The target is a Rap1a immunity protein domain-containing protein from Hyphomicrobiales.

Target sequence: MPHLPRLSSGRSQALGLALSLLAGTQANAQSAGDVLDKMTPEQSTSYINGVVEGLAYARWLQDKPDRTGMACIYDWNYGDDAKANSRRLIAWLERHPDKPVGALVHTLIKKDCGA

Starting minibinder sequence: MKEEEIKVNEEAIKKLEEVIDIYETAGDSPEGIKEFQKEAKKVIKFLEKYFGEELGNLINSLAAVVNTDPDLSEFYLDLLLHRIERDLKKLKKQ

Structure prediction before any mutation:
């Protein structure tokens, strides 16, 4: 493999980036099983953060100028109870591996933060 | 005695309240957000210089809002104001 020693670190990072971009072009909703079984913790955290921030944005659009719902959703994920809420979410995902993560996250946020 | 810490907290509170006052004066229209971005830059530079380690994530968020298209900034500004209010509550308890 005369070319691969130069590829071992730098080229591997570039190939990983290219494959990640190609995976993103599929634009499929991620199931709970996909998040639990196919993602690294960093990937799953970033995906879940994006879902929660999208829900916060949608709630802000619905309620503005009332920020209460948006703030509740933001703090659900980043506030003092974030670790407890993450554990609840993980347990919820484990029970519903075929369901879309967005729907499962929304269910817990709706319970804690209302409509 | 924590006289120096009290003075630092009081100055941080004053500057964060100034950000809120600039927003309330400017309003939440695209024109108002543009005015907020213009006036808040000086306060952000002060916060970065003197509170960069303590408020780093908040300052980065402030910088992002003042450099973002005003038409796109309203949500991020409302989120940022929530974070400022939360930090003010913590600082005032000290």
């Amino acid at each position: 493999m005369p070319h691969l020693p130069r590829l071992s670190s730098g080229r591997s990072q570039a190939l990983g980036l290219a494959l990640s971009l190609l995976a993103g072009t599929q634009a499929n909703a991620q199931s709970a099983g996909d998040v639990l079984d196919k993602m690294t913790p960093e990937q799953s955290t970033s995906y879940i953060n994006g879902v929660v921030e999208g829900l916060a944005y949608a709630r802000w659009l619905q309620d503005k100028p009332d920020r209460t719902g948006m703030a509740c959703i933001y703090d659900w994920n980043y506030g003092d109870d974030a670790k407890a809420n993450s554990r609840r979410l993980i347990a919820w995902l484990e029970r519903h591996p075929d369901k879309p993560v967005g729907a499962l996250v929304h269910t817990l946020i709706k319970k804690d933060c209302g409509a | 005695m924590k006289e120096e810490e009290i003075k630092v907290n009081e100055e941080a509170i004053k500057k964060l309240e100034e950000v809120i006052d600039i927003y309330e004066t400017a309003g939440d229209s695209p024109e108002g957000i543009k005015e907020f971005q213009k006036e808040a830059k000086k306060v952000i530079k002060f916060l970065e210089k003197y509170f960069g380690e303590e408020l780093g994530n908040l300052i980065n968020s402030l910088a992002a809002v003042v450099n973002t298209d005003p038409d796109l900034s309203e949500f991020y500004l409302d989120l940022l104001l929530h974070r400022i209010e939360r930090d003010l509550k913590k600082l005032k308890k000290q």

All structures and effects on binding described here are computed predictions, not measurements.

Round 1 makes two changes in helix 3 of the binder, E74Q and F75K, and the pair is predicted to be deleterious. In the parent sequence, E74 lies against the target's W60 and forms a salt bridge with its K64, while F75 rests on the target's A56, Y57 and W60. The variant cannot be placed reliably on the target. Glutamine lacks the charge for a salt bridge and lysine puts a charge on a largely nonpolar patch, so either could be responsible.

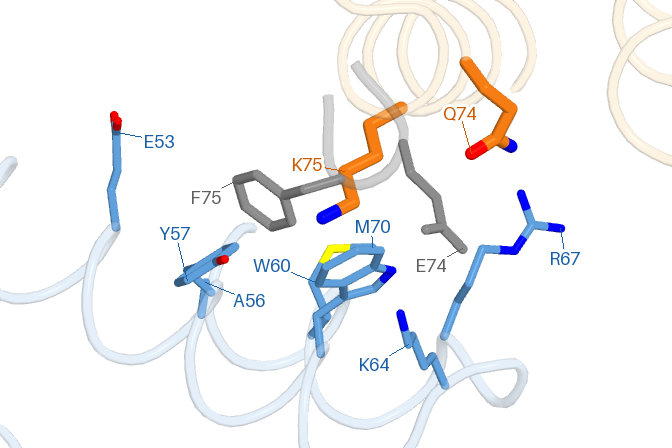
F75K and E74Q laid onto the earlier pose near the target's A56, Y57, W60 and K64, with old side chains gray, new ones orange and target residues blue. In every panel, a dashed line is a polar contact in that particular model; some don't hold up in repeat predictions, and the text doesn't count them.

Round 2 combines F75D with R83A, and computed binding goes down. Aspartate replaces the binder's aromatic ring with a short, charged group that is costly to shield from water. Alanine removes the long side chain that lay against the target's Y74. No dependable arrangement of the complex emerges, and the two effects cannot be separated.

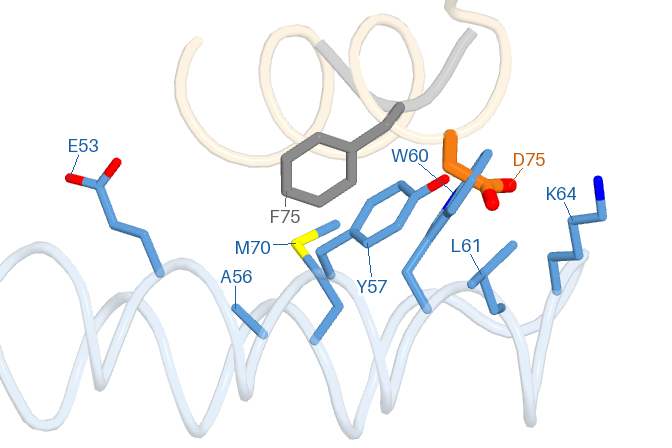
F75D laid onto the earlier pose, with the target's A56, Y57 and W60 among the residues drawn.

In round 3, the single change L79A ranks lower. The parent's leucine, also in helix 3, touches the target's M70 and Y74, and with alanine the binding mode becomes uncertain. A methyl group probably cannot fill the space against these two large side chains, which suggests that this position needs hydrophobic bulk.

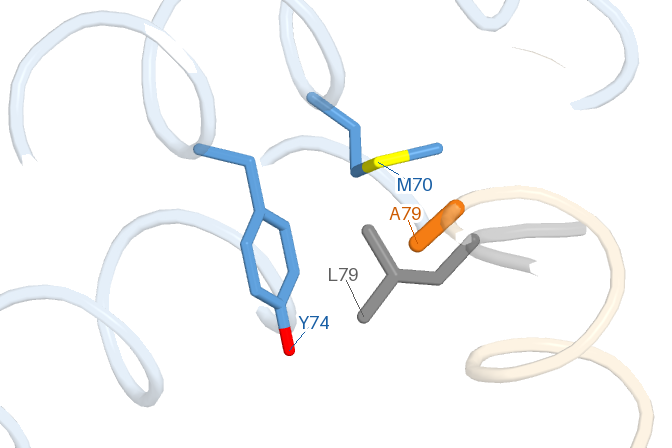
L79A beside the target's M70 and Y74.

P70D, in round 4, is predicted to be neutral. Neither proline nor aspartate keeps a lasting contact with the target from this spot in helix 3. The binder's L81 gains a contact with the target's R67, but with no evident benefit, and the parent sequence is retained.

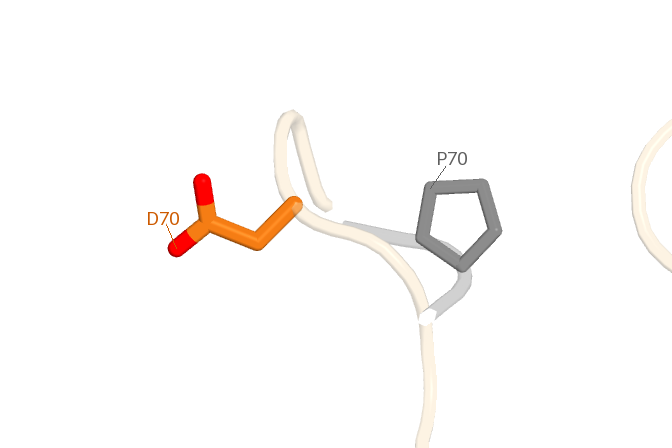
P70D, with the old binder laid onto the new pose and no target residue close enough to be drawn.

Round 5 tests H82M, which is predicted to diminish binding. The binder's histidine sits against the target's A71 and D75 and hydrogen bonds to that aspartate. Methionine offers similar bulk but cannot replace the hydrogen bond, and the variant has no well-defined position on the target. The site appears to need a polar partner as well as a good fit.

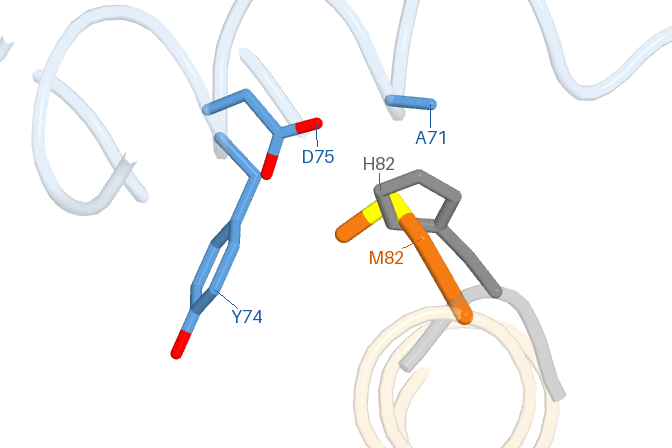
H82M with the target's A71, Y74 and D75.

Round 6 pairs L79K with R86A, and the variant underperforms in silico. Lysine brings a charge to the spot where leucine met the target's M70 and Y74, while alanine gives up the salt bridge between the binder's R86 and the target's D75. The modelled complex is unreliable. Round 3 already shows that position 79 is sensitive, so the cost of R86A alone remains unknown.

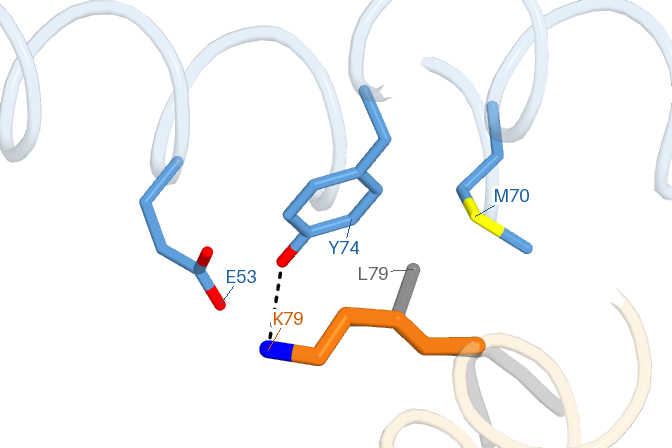
L79K near the target's E53, M70 and Y74.

The change in round 7 is S73A, and it is predicted to boost binding greatly. Neither side chain makes steady contact with the target. Elsewhere, the binder's L72 comes to rest on the target's Y57, while its R83 leaves the target's Y74. Alanine favors a helix more than serine does, so it may steady this part of helix 3, though the contacts alone do not explain so large an effect. This variant becomes the parent sequence.

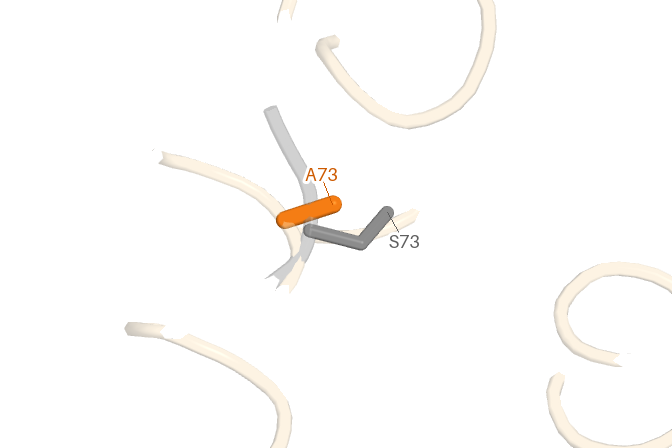
S73A, with no target residue near enough to be drawn.

Round 8 introduces E74W and R86E, and computed binding falls sharply. Tryptophan removes the binder's salt bridge with the target's K64 and adds a large ring beside the target's W60. Glutamate at position 86 puts a negative charge where arginine paired with the target's D75. Crowding, repulsion or both could explain why no trustworthy placement is found.

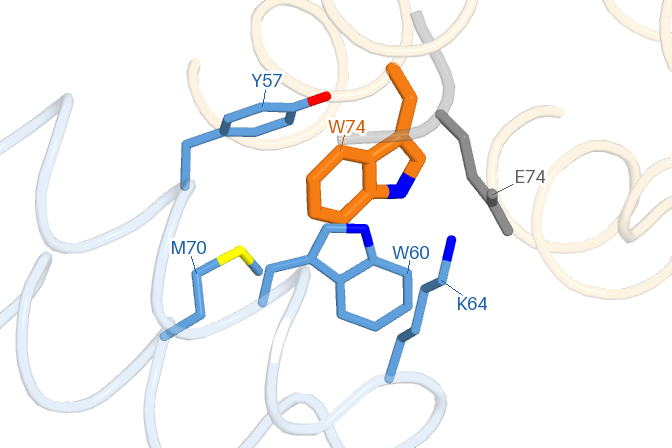
E74W among the target's Y57, W60, K64 and M70.

L72D and R86H, tested together in round 9, rank much lower. Here the new contacts can be read. The binder's D72 hydrogen bonds to the target's Y57, replacing the nonpolar contact made by leucine. H86, shorter than arginine and mostly uncharged, loses the salt bridge to the target's D75 and finds no other steady partner. The new hydrogen bond apparently does not make up for what is lost, though neither change can be blamed alone.

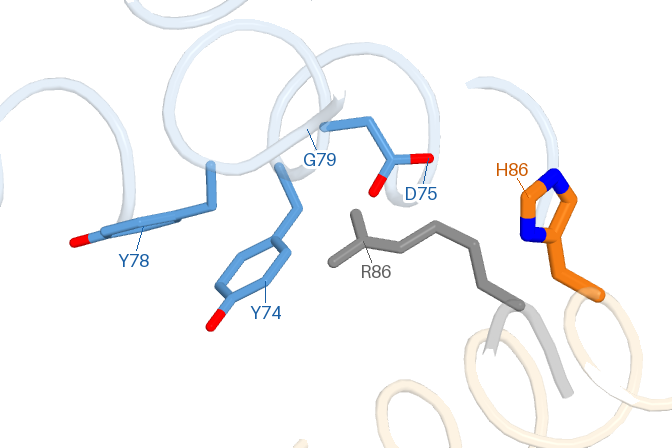
R86H with the target's Y74, D75, Y78 and G79.

Round 10 tries E54D in helix 2 of the binder, and computed binding is essentially unchanged. The side chain gets shorter but keeps its charge, and it has no stable contact with the target before or after. The parent sequence stays as it is.

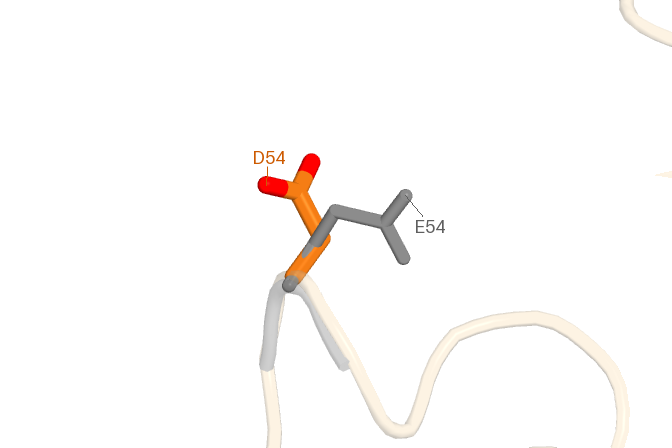
E54D, with no target residue within drawing range.

In round 11, F75K is made by itself and is predicted to be strongly deleterious. Without the phenylalanine against the target's A56, Y57 and W60, the binder has no convincing placement. This isolates one of the changes from round 1, now in the S73A background. Lysine is flexible and charged, and probably cannot stand in for a flat, nonpolar ring next to two aromatic residues.

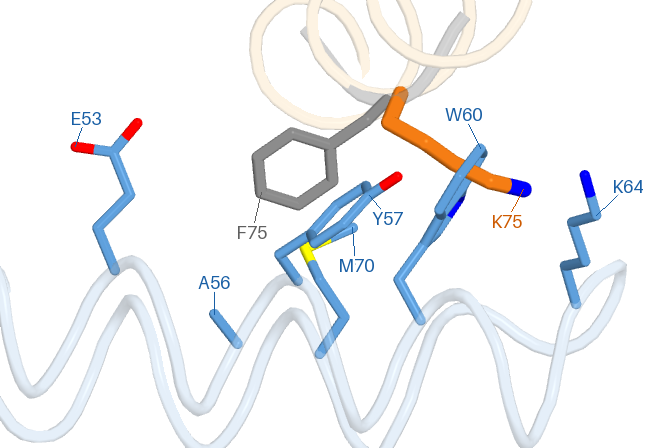
F75K laid onto the earlier pose, near the target's A56, Y57 and W60.

Round 12 makes T68V in a binder loop, with a neutral predicted effect. Valine keeps the branched shape of threonine but swaps its hydroxyl for a methyl group. Neither residue engages the target steadily, which may be why polarity matters little here. The change is not carried forward.

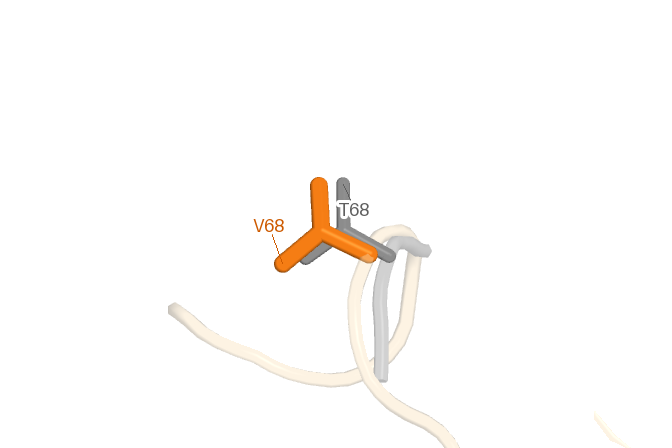
T68V, with no target residue close enough to appear.

Round 13 brings F75Y together with L79F, and the variant underperforms by a wide margin in silico. Both changes look conservative: one adds a hydroxyl to the ring facing the target's A56, Y57 and W60, and the other puts a larger, stiffer group against its M70 and Y74. Yet the model no longer settles on a binding mode. At least one of these sites seems to require a particular shape, beyond general hydrophobic character.

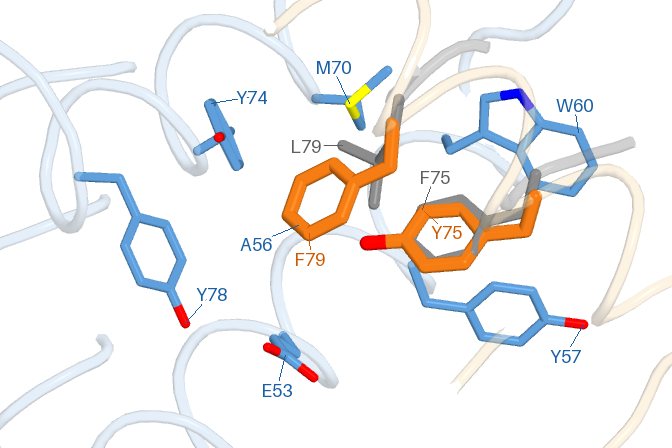
F75Y and L79F with target residues including Y57, W60, M70 and Y74.

In round 14, F36K and D78S together are predicted to be beneficial. Binder position 36, in helix 2, has no lasting target contact with either residue. In helix 3, D78 hydrogen bonded to the target's W60 and touched its R67, whereas S78 lies against its M70. The binder's F75 now also reaches the target's E53 and M70, and the salt bridge to the target's K64 passes from the binder's E74 to its D71.

The smaller, uncharged serine may let the helix settle differently, but a contribution from F36K cannot be excluded. Both changes join S73A in the parent sequence.

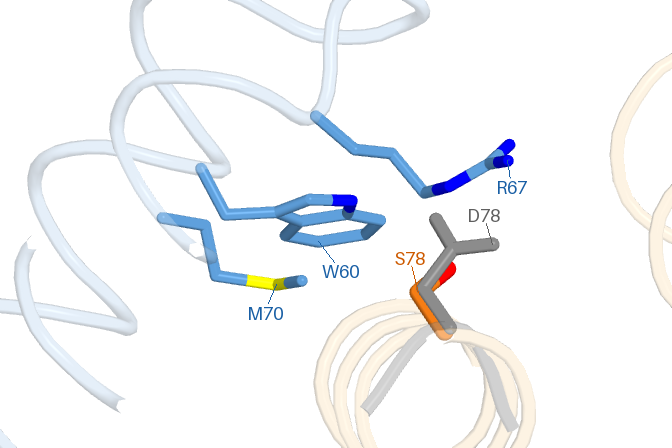
D78S with the target's W60, R67 and M70.

Round 15 places L58Y in helix 2 of the binder, and it ranks lower. Leucine only grazes the target's Y74, while tyrosine lies against it and hydrogen bonds to both it and the target's E53. At the same time, the binder's F75 and Y76 lose their contacts with E53, including a hydrogen bond from Y76. The new ring may compete with helix 3 for this glutamate, so contacts gained at one position must be weighed against losses nearby.

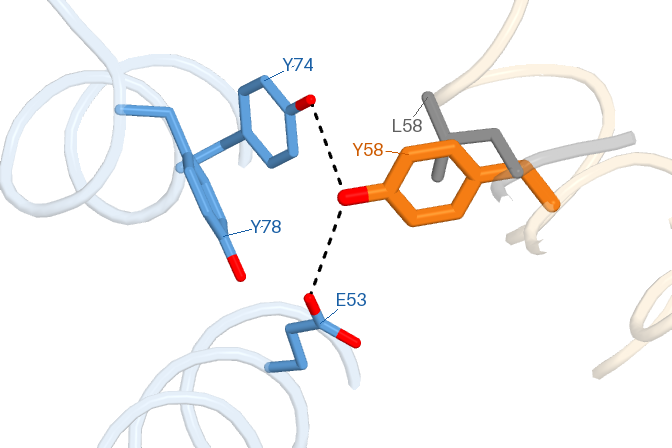
L58Y with the target's E53, Y74 and Y78.

E74Q and L77A, in round 16, rank about level with the parent sequence, and neither is kept. The binder's Q74 lies against the target's W60 as glutamate did, and position 77 has no steady target contact either way. Since the binder's D71 has taken over the salt bridge to the target's K64, the charge at position 74 appears dispensable in this background.

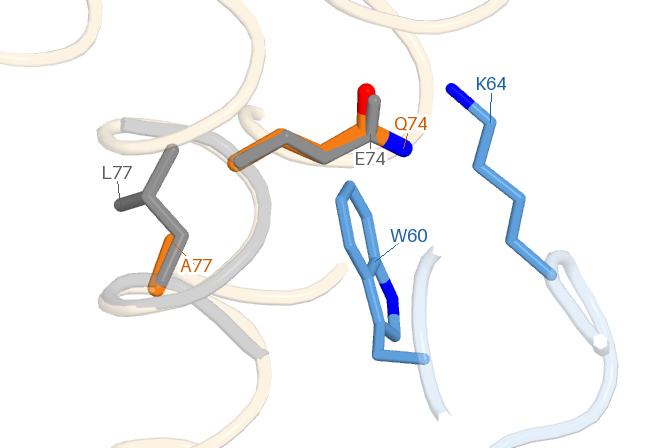
E74Q and L77A, shown with the target's W60 and K64.

The best design comes from round 14 and carries F36K, S73A and D78S. It ranks far higher than the starting design, and its interface is predicted with confidence.

Final sequence: MKEEEIKVNEEAIKKLEEVIDIYETAGDSPEGIKEKQKEAKKVIKFLEKYFGEELGNLINSLAAVVNTDPDLAEFYLSLLLHRIERDLKKLKKQ

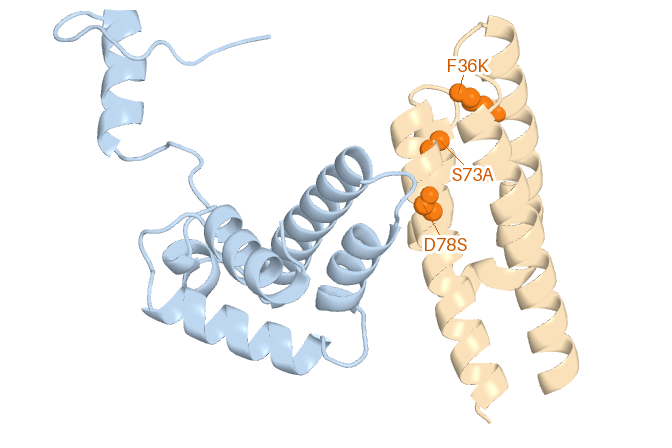
The whole final complex, with the target pale blue, the binder pale orange and the side chains that differ from the start as orange spheres.

For this target, the predictions favor an interface carried by binder helix 3, with a closely fitted hydrophobic center. That means phenylalanine at position 75 against the target's Y57, W60 and M70, and leucine at 79 against its M70 and Y74. The binder's L72 and E74 extend the contact over the target's Y57 and W60. Small side chains are favored nearby: alanine at 73 and, with less certain credit, serine at 78.

Around this center, the favored design matches the target's charged residues. The binder's H82 hydrogen bonds to the target's D75, and its R86 forms a salt bridge there too, although R86 is only ever changed alongside another residue. The binder's Y76 hydrogen bonds to the target's E53, while its D71 and K90 pair with the target's K64 and D80, respectively.

The predictions argue against charge at binder position 75, shrinking 79, enlarging both at once, removing the hydrogen bond from 82, or placing tyrosine at 58. The changes tried at 54, 68 and 70, which make no steady target contact, offer no computed gain, but S73A shows that a position can matter without touching the target.